User: A tryptophan sits just ahead of the active-site cysteines of Anaplasma thioredoxin, the target of this nanobody.

Target: MAHVTEIGDSDFADKVERKSGIVVVDFWAPWCGPCVAFAPQLDKIAERYSGKIDVYKLNVQDHQETPIKFGVSAVPTLIVFKNGVESARIVGVNLQQLLSAIDGAIGSQN

Starting nanobody: DVQLQESGGGLVQAGGSLRLSCAASGSLLGFYAVGWWRQAPGKEREFVARIIGGTTTDLADSVKGRFTISIDSAENTLALQMNRLKPEDTAVYYCFARLFNEYWGQGTQVTVSS

Computed backbone of the complex, before any changes:
């Protein structure tokens, strides 16, 4: 099973903002039922796109600076970053929208 | 972004019941707190009921035993069941949701006639 790494306020810049390529970040909280239920699907996405994207998750209960900076209004929110810049944002669980955003970011790297 | 829309307000006689609903553009379970506030003419907006962390309910003393708050996760609606209504319950009722920022609906009028 792919291992979606947790990141936080202290390493977000290095792992996401200063990273070339495509990075997906799942902003989640342990009290959020839909977030917890989505985790296995995120693992499958990380496996499916292995070598093409990086996938991280950030617990907004423990790390509040980053979600505030990016205007995270509710959890889960998944943000697709391309070369350190937000390319797409999915608020709530929407697997098809997330997959489309990832594929779009991959296709537009040219 | 986050949009909240109340419905179910109206005119009801004292002792009657009314059910308010709030539809949200994002999952209600994705906010740390969701709830209802109300504002009567000439008064400050006051707390009515909320759900914290999807599970913990909190009600104002003035509505305990009469009002029930719930989330219908399948319909993604926040409900306020109001029973044994009194004229002093007359107000505009506002849905709210909060993770970091507060989001408010436009309000729905509840009028309780004696």
């Amino acid at each position: 099973m792919a291992h979606v790494t947790e990141i936080g306020d202290s390493d977000f810049a290095d792992k996401v903002e200063r990273k070339s390529g495509i990075v997906v970040v799942d902003f989640w909280a342990p009290w959020c039922g839909p977030c917890v239920a989505f985790a296995p699907q995120l693992d499958k996405i990380a496996e499916r796109y292995s070598g093409k994207i990086d996938v991280y998750k950030l617990n907004v209960q423990d790390h509040q600076e980053t979600p505030i900076k990016f205007g995270v209004s509710a959890v889960p929110t998944l943000i697709v970053f391309k070369n350190g810049v937000e390319s797409a944002r999915i608020v709530g669980v929407n697997l098809q929208q997330l997959l489309s955003a990832i594929d779009g970011a991959i296709g537009s790297q040219n | 972004d986050v949009q909240l829309q109340e419905s179910g307000g109206g005119l009801v006689q004292a002792g009657g019941s009314l059910r308010l609903s709030c539809a949200a553009s994002g999952s209600l379970l994705g906010f740390y707190a969701v709830g209802w506030w109300r504002q009567a003419p000439g008064k400050e907006r006051e707390f009515v009921a909320r759900i914290i962390g999807g599970t913990t309910t909190d009600l104002a003393d003035s509505v305990k035993g009469r009002f029930t708050i719930s989330i219908d996760s399948a319909e993604n609606t926040l409900a306020l069941q109001m029973n044994r209504l009194k004229p002093e319950d007359t107000a505009v009722y506002y849905c709210f949701a909060r993770l970091f920022n507060e989001y408010w609906g436009q309000g729905t009028q509840v009028t309780v006639s004696s």

How do the two meet?

Expert: The nanobody's CDR1 and CDR3 loops cover that tryptophan, the target's Trp31, along with neighboring loops and helices. Nanobody numbering is sequential along the chain. All structures and outcomes here are computed predictions, not measurements.

User: How does binding change with arginine in place of the nanobody's Gly30 and tryptophan in place of Tyr103?

Expert: It is predicted to decrease. Gly30, in CDR1, makes a backbone-to-backbone hydrogen bond with the target's Val75, and Tyr103, in CDR3, rests on the target's Ser73. The variant has no reliable placement, so neither mutation can be singled out.

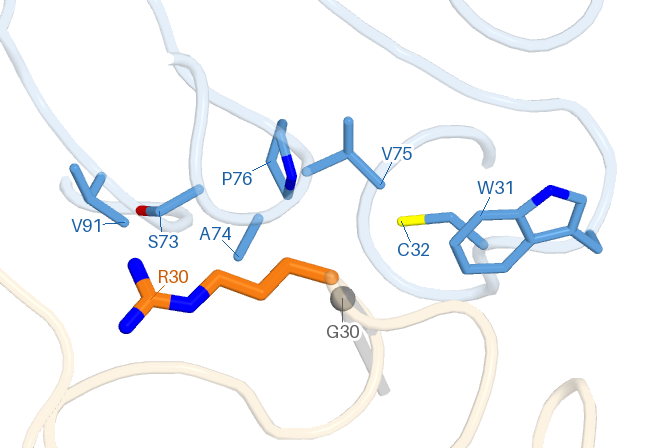
Arginine in place of Gly30, overlaid on the earlier pose near the target's Ala74 and Val75, with old side chains gray, new ones orange and target residues blue. Throughout, dashed lines are the polar contacts of just the one model drawn; some don't hold up in repeat predictions, and the text doesn't count them.

User: Is isoleucine in place of Leu99, with tyrosine in place of Phe100, worth pursuing?

Expert: No, predicted binding is worse, and the pose is uncertain. In CDR3, Leu99 lies against the target's Trp31, Ser73 and Ala74, and Phe100 against its Val60, Gln64, Pro67 and Ile68. Different branching or an added hydroxyl may suit these largely nonpolar surfaces poorly.

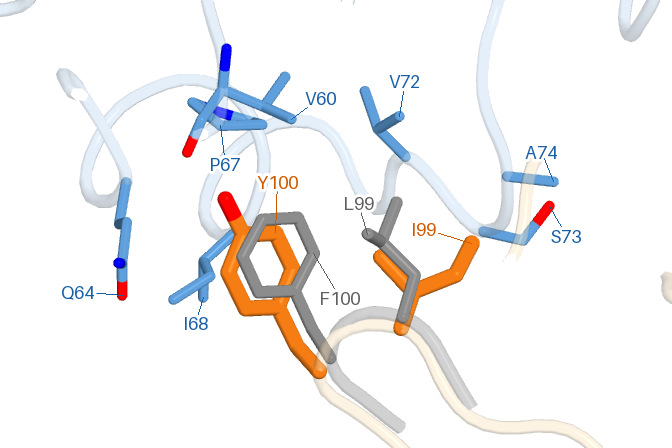
Isoleucine and tyrosine replacing Leu99 and Phe100, overlaid on the earlier pose by the target's Ile68 and Ala74.

User: Would tyrosine in place of Gly30 and valine in place of Tyr32 make a stronger or weaker candidate?

Expert: Weaker, the prediction suggests, with no dependable pose. Tyr32, in CDR1, leans on the target's Trp31, and valine may be too short to substitute, though the simultaneous change at 30 clouds that inference.

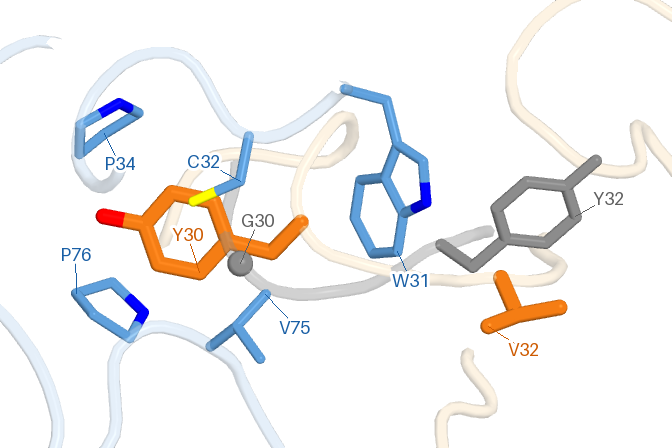
Tyrosine and valine replacing Gly30 and Tyr32, near the target's Trp31 and Val75.

User: Is leucine in place of Phe100, with phenylalanine in place of Tyr103, an improvement?

Expert: No, it is a predicted step backward, and its placement is unclear. Position 103 keeps a ring to offer the target's Ser73, but leucine may cover less of the patch around the target's Ile68 than Phe100 does.

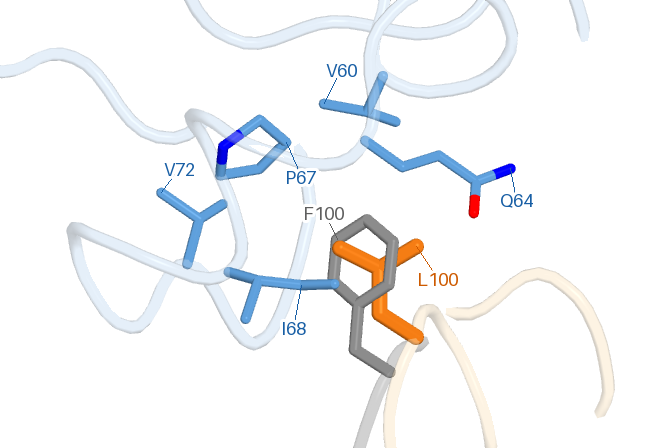
Leucine replacing Phe100, by the target's Val60, Gln64, Pro67 and Ile68.

User: What is the effect of phenylalanine in place of Leu29 and tryptophan in place of Phe31?

Expert: Predicted binding decreases. In CDR1, Leu29 touches the target's Pro34 and Phe31 its Ala74. Both replacements are bulkier, but without a trustworthy pose, crowding is only a guess.

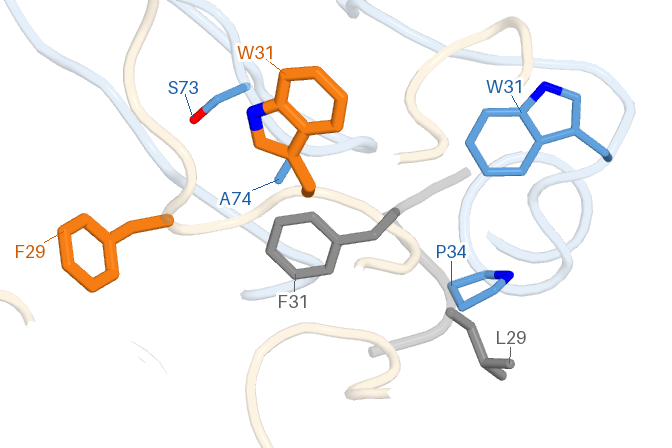
Phenylalanine and tryptophan replacing Leu29 and Phe31, near the target's Pro34 and Ala74.

User: Does arginine in place of Phe31, with serine in place of Glu102, merit pursuing?

Expert: No, it is expected to bind worse, and no clear pose emerges. Glu102, in CDR3, has no lasting target contact. Trading the ring over the target's nonpolar Ala74 for a charge seems the likelier cost.

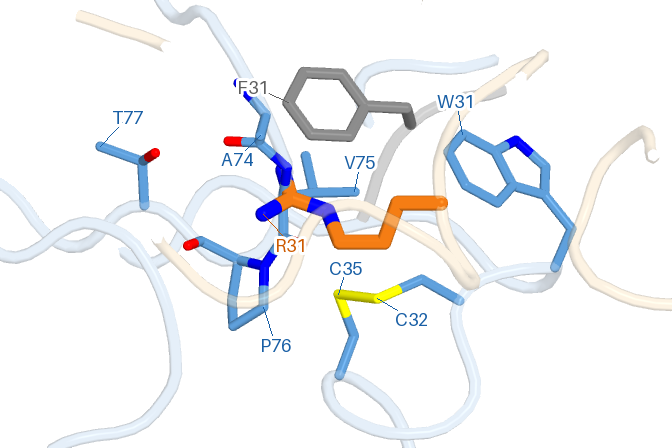
Arginine replacing Phe31, overlaid on the earlier pose near the target's Ala74 and Val75.

User: Is the candidate stronger or weaker with phenylalanine in place of Gly30 and glutamine in place of Leu99?

Expert: Weaker, as modelled. The pose is too uncertain to tell whether the bond to the target's Val75 survives. Glutamine brings a polar amide where leucine meets the target's Trp31, which could be unfavorable.

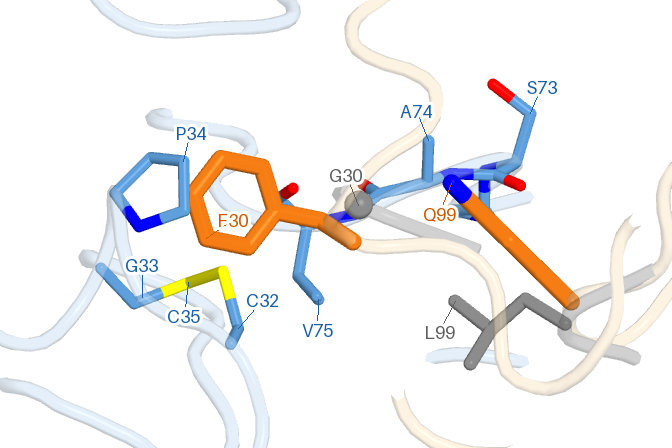
Phenylalanine and glutamine replacing Gly30 and Leu99, overlaid on the earlier pose near the target's Pro34 and Ala74.

User: Does isoleucine in place of Ser27, with phenylalanine in place of Leu99, improve things?

Expert: No, the prediction is a setback, with unreliable placement. Ser27, in CDR1, only grazes the target's Pro34. Leu99 is more involved, and a rigid ring may fit its space poorly.

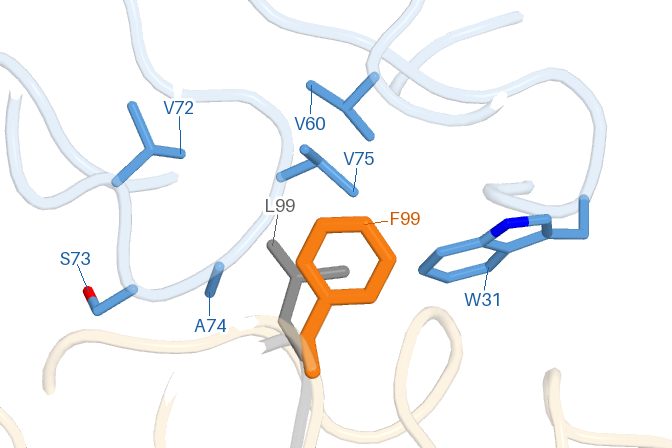
Phenylalanine replacing Leu99, overlaid on the earlier pose by the target's Trp31 and Ala74.

User: How does binding respond to isoleucine in place of Phe31 and tryptophan in place of Tyr32?

Expert: Computed binding decreases, and the pose is unresolved. One mutation removes the ring on the target's Ala74, and the other enlarges the ring on its Trp31. Either could disturb the fit.

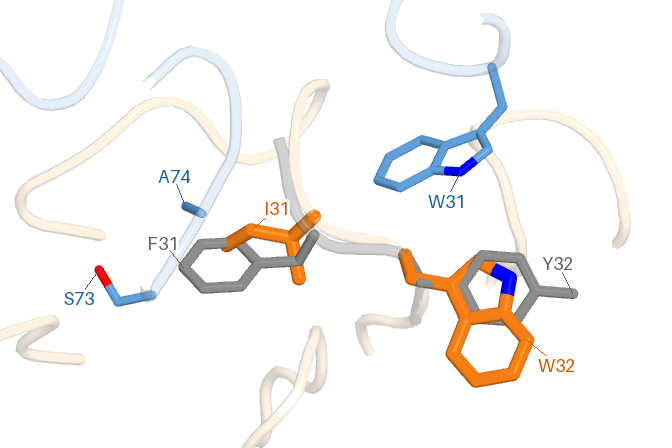
Isoleucine and tryptophan replacing Phe31 and Tyr32, overlaid on the earlier pose by the target's Trp31 and Ala74.

User: Is aspartate in place of Thr56, with phenylalanine in place of Leu99, worth following up?

Expert: No, modelled binding is worse, again without a firm pose. Thr56, in CDR2, makes no persistent target contact, so suspicion falls on losing leucine's fit against the target's Trp31.

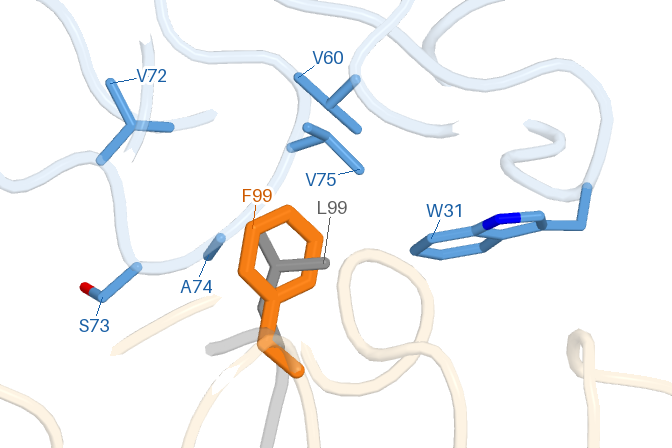
Phenylalanine replacing Leu99, near the target's Trp31, Ser73 and Ala74.

User: Would leucine in place of Tyr32 and phenylalanine in place of Leu99 be stronger or weaker?

Expert: Weaker, by prediction, with doubtful placement. Both original residues touch the target's Trp31, and exchanging aromatic and aliphatic shapes apparently fails to preserve that packing.

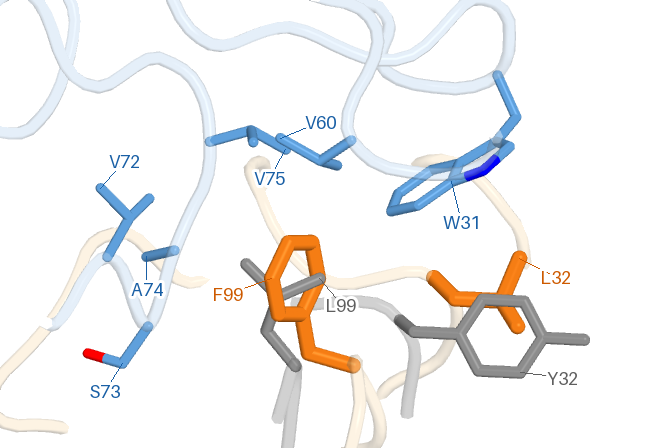
Leucine and phenylalanine replacing Tyr32 and Leu99, around the target's Trp31.

User: Is histidine in place of Tyr32, with threonine in place of Asp58, an improvement?

Expert: Yes, a predicted improvement, and both mutations carry forward into the best design so far. Histidine keeps a flat ring against the target's Trp31, while position 58, in CDR2, has no stable contact before or after. The contacts don't explain the gain.

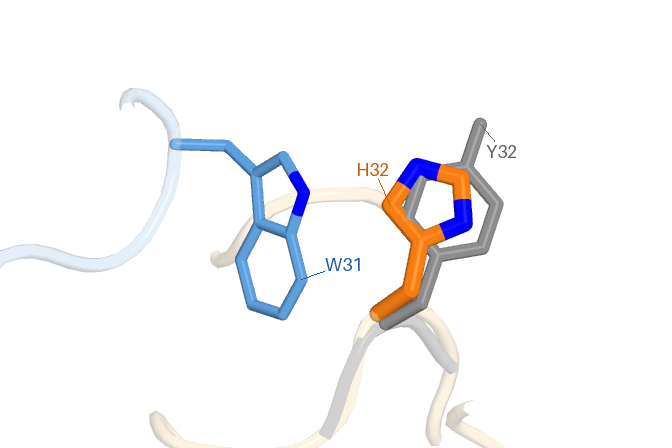
Histidine replacing Tyr32, beside the target's Trp31.

User: What do alanine in place of Gly30 and glycine in place of Leu99 do to binding?

Expert: They decrease it sharply in the prediction, leaving no credible pose. Alanine adds just a methyl near the target's Val75. Glycine removes the whole side chain covering the target's Trp31, Ser73 and Ala74, plausibly the greater loss.

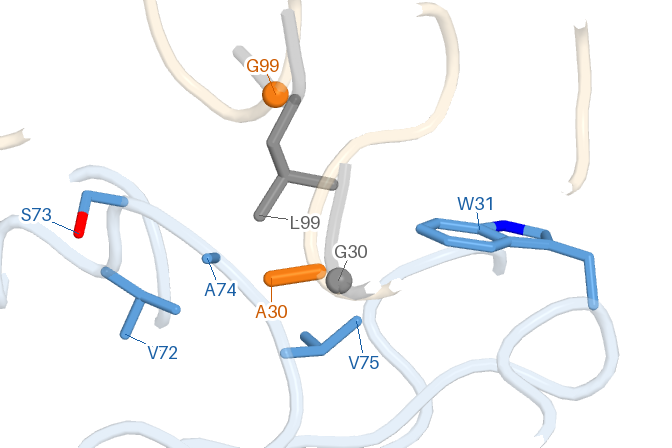
Alanine and glycine replacing Gly30 and Leu99, overlaid on the earlier pose near the target's Trp31 and Val75.

User: Is tyrosine in place of both Gly30 and Phe31 worth pursuing?

Expert: Yes, it is predicted to bind better and becomes the best design so far. Tyr30 keeps the backbone bond to the target's Val75, packs against its Pro34, Ala74, Val75, Pro76 and Gly92, and hydrogen-bonds to its Val93 backbone. Tyr31 stays on the target's Ala74. The added contacts suggest Tyr30 matters more, though it isn't isolated. Its earlier loss alongside Val32 suggests it depends on its neighbors.

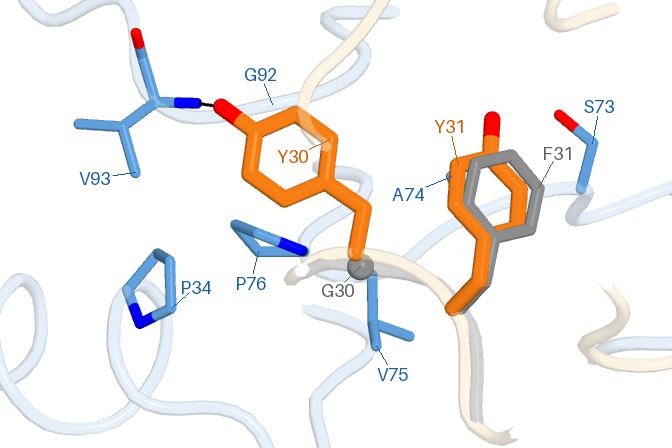
Tyrosines replacing Gly30 and Phe31, by the target's Pro34, Ala74, Val75, Pro76 and Val93.

User: Would alanine in place of Gly53 and phenylalanine in place of Tyr103 give a stronger or weaker candidate?

Expert: Stronger, it appears from the prediction, so both join the best design so far. In CDR2, Gly53 only brushes the target's Trp31, whereas alanine packs against it. Phe103 settles on the target's Ser73, which Tyr103 by now scarcely reaches, and Leu99 gains contact with the target's Val72. Snugger packing may explain the gain, and it hints that Leu100 was the trouble in the earlier Phe103 variant.

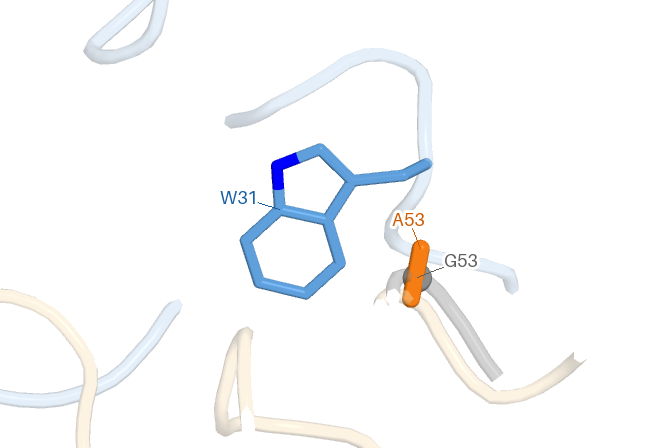
Alanine replacing Gly53, beside the target's Trp31.

User: Does glycine in place of Tyr30, with phenylalanine in place of Leu99, improve on that?

Expert: No, it is a large predicted step backward, with no convincing pose. Glycine gives up the ring against the target's Pro34 and Pro76, while phenylalanine alters the packing on its Trp31 and Val72. Both may contribute.

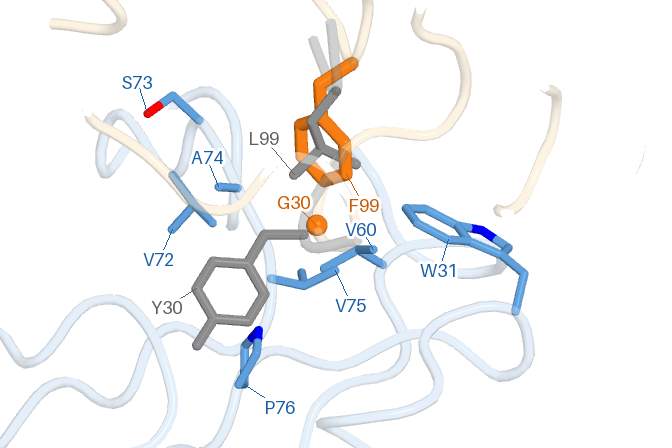
Glycine and phenylalanine replacing Tyr30 and Leu99, near the target's Trp31, Val72 and Pro76.

User: Which design is best overall?

Expert: The one carrying Tyr30, Tyr31, His32, Ala53, Thr58 and Phe103. It is predicted to bind far better than the start, with a confidently modelled interface.

Its sequence is: DVQLQESGGGLVQAGGSLRLSCAASGSLLYYHAVGWWRQAPGKEREFVARIIAGTTTTLADSVKGRFTISIDSAENTLALQMNRLKPEDTAVYYCFARLFNEFWGQGTQVTVSS

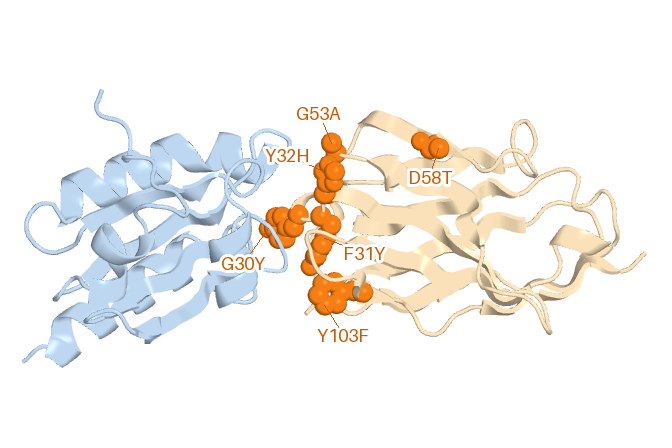
The final complex, with the target pale blue, the nanobody pale orange and the changed side chains as orange spheres.

User: What does this target want from a binder?

Expert: The predictions favor close, mostly nonpolar packing. Around the target's Trp31, they favor a compact ring at nanobody position 32, a methyl at 53 and leucine at 99. Tyrosine at 30 supplies a ring against the target's prolines, with hydrogen bonds to its Val75 and Val93 backbone. Leu29 covers the target's Pro34, Tyr31 its Ala74, Phe103 its Ser73, and Phe100 the patch around its Ile68.

They disfavor replacing Leu99 or Phe100, arginine at 30 or 31, and aliphatic residues or tryptophan at 31 or 32. Since every variant pairs two mutations, these preferences remain inferences.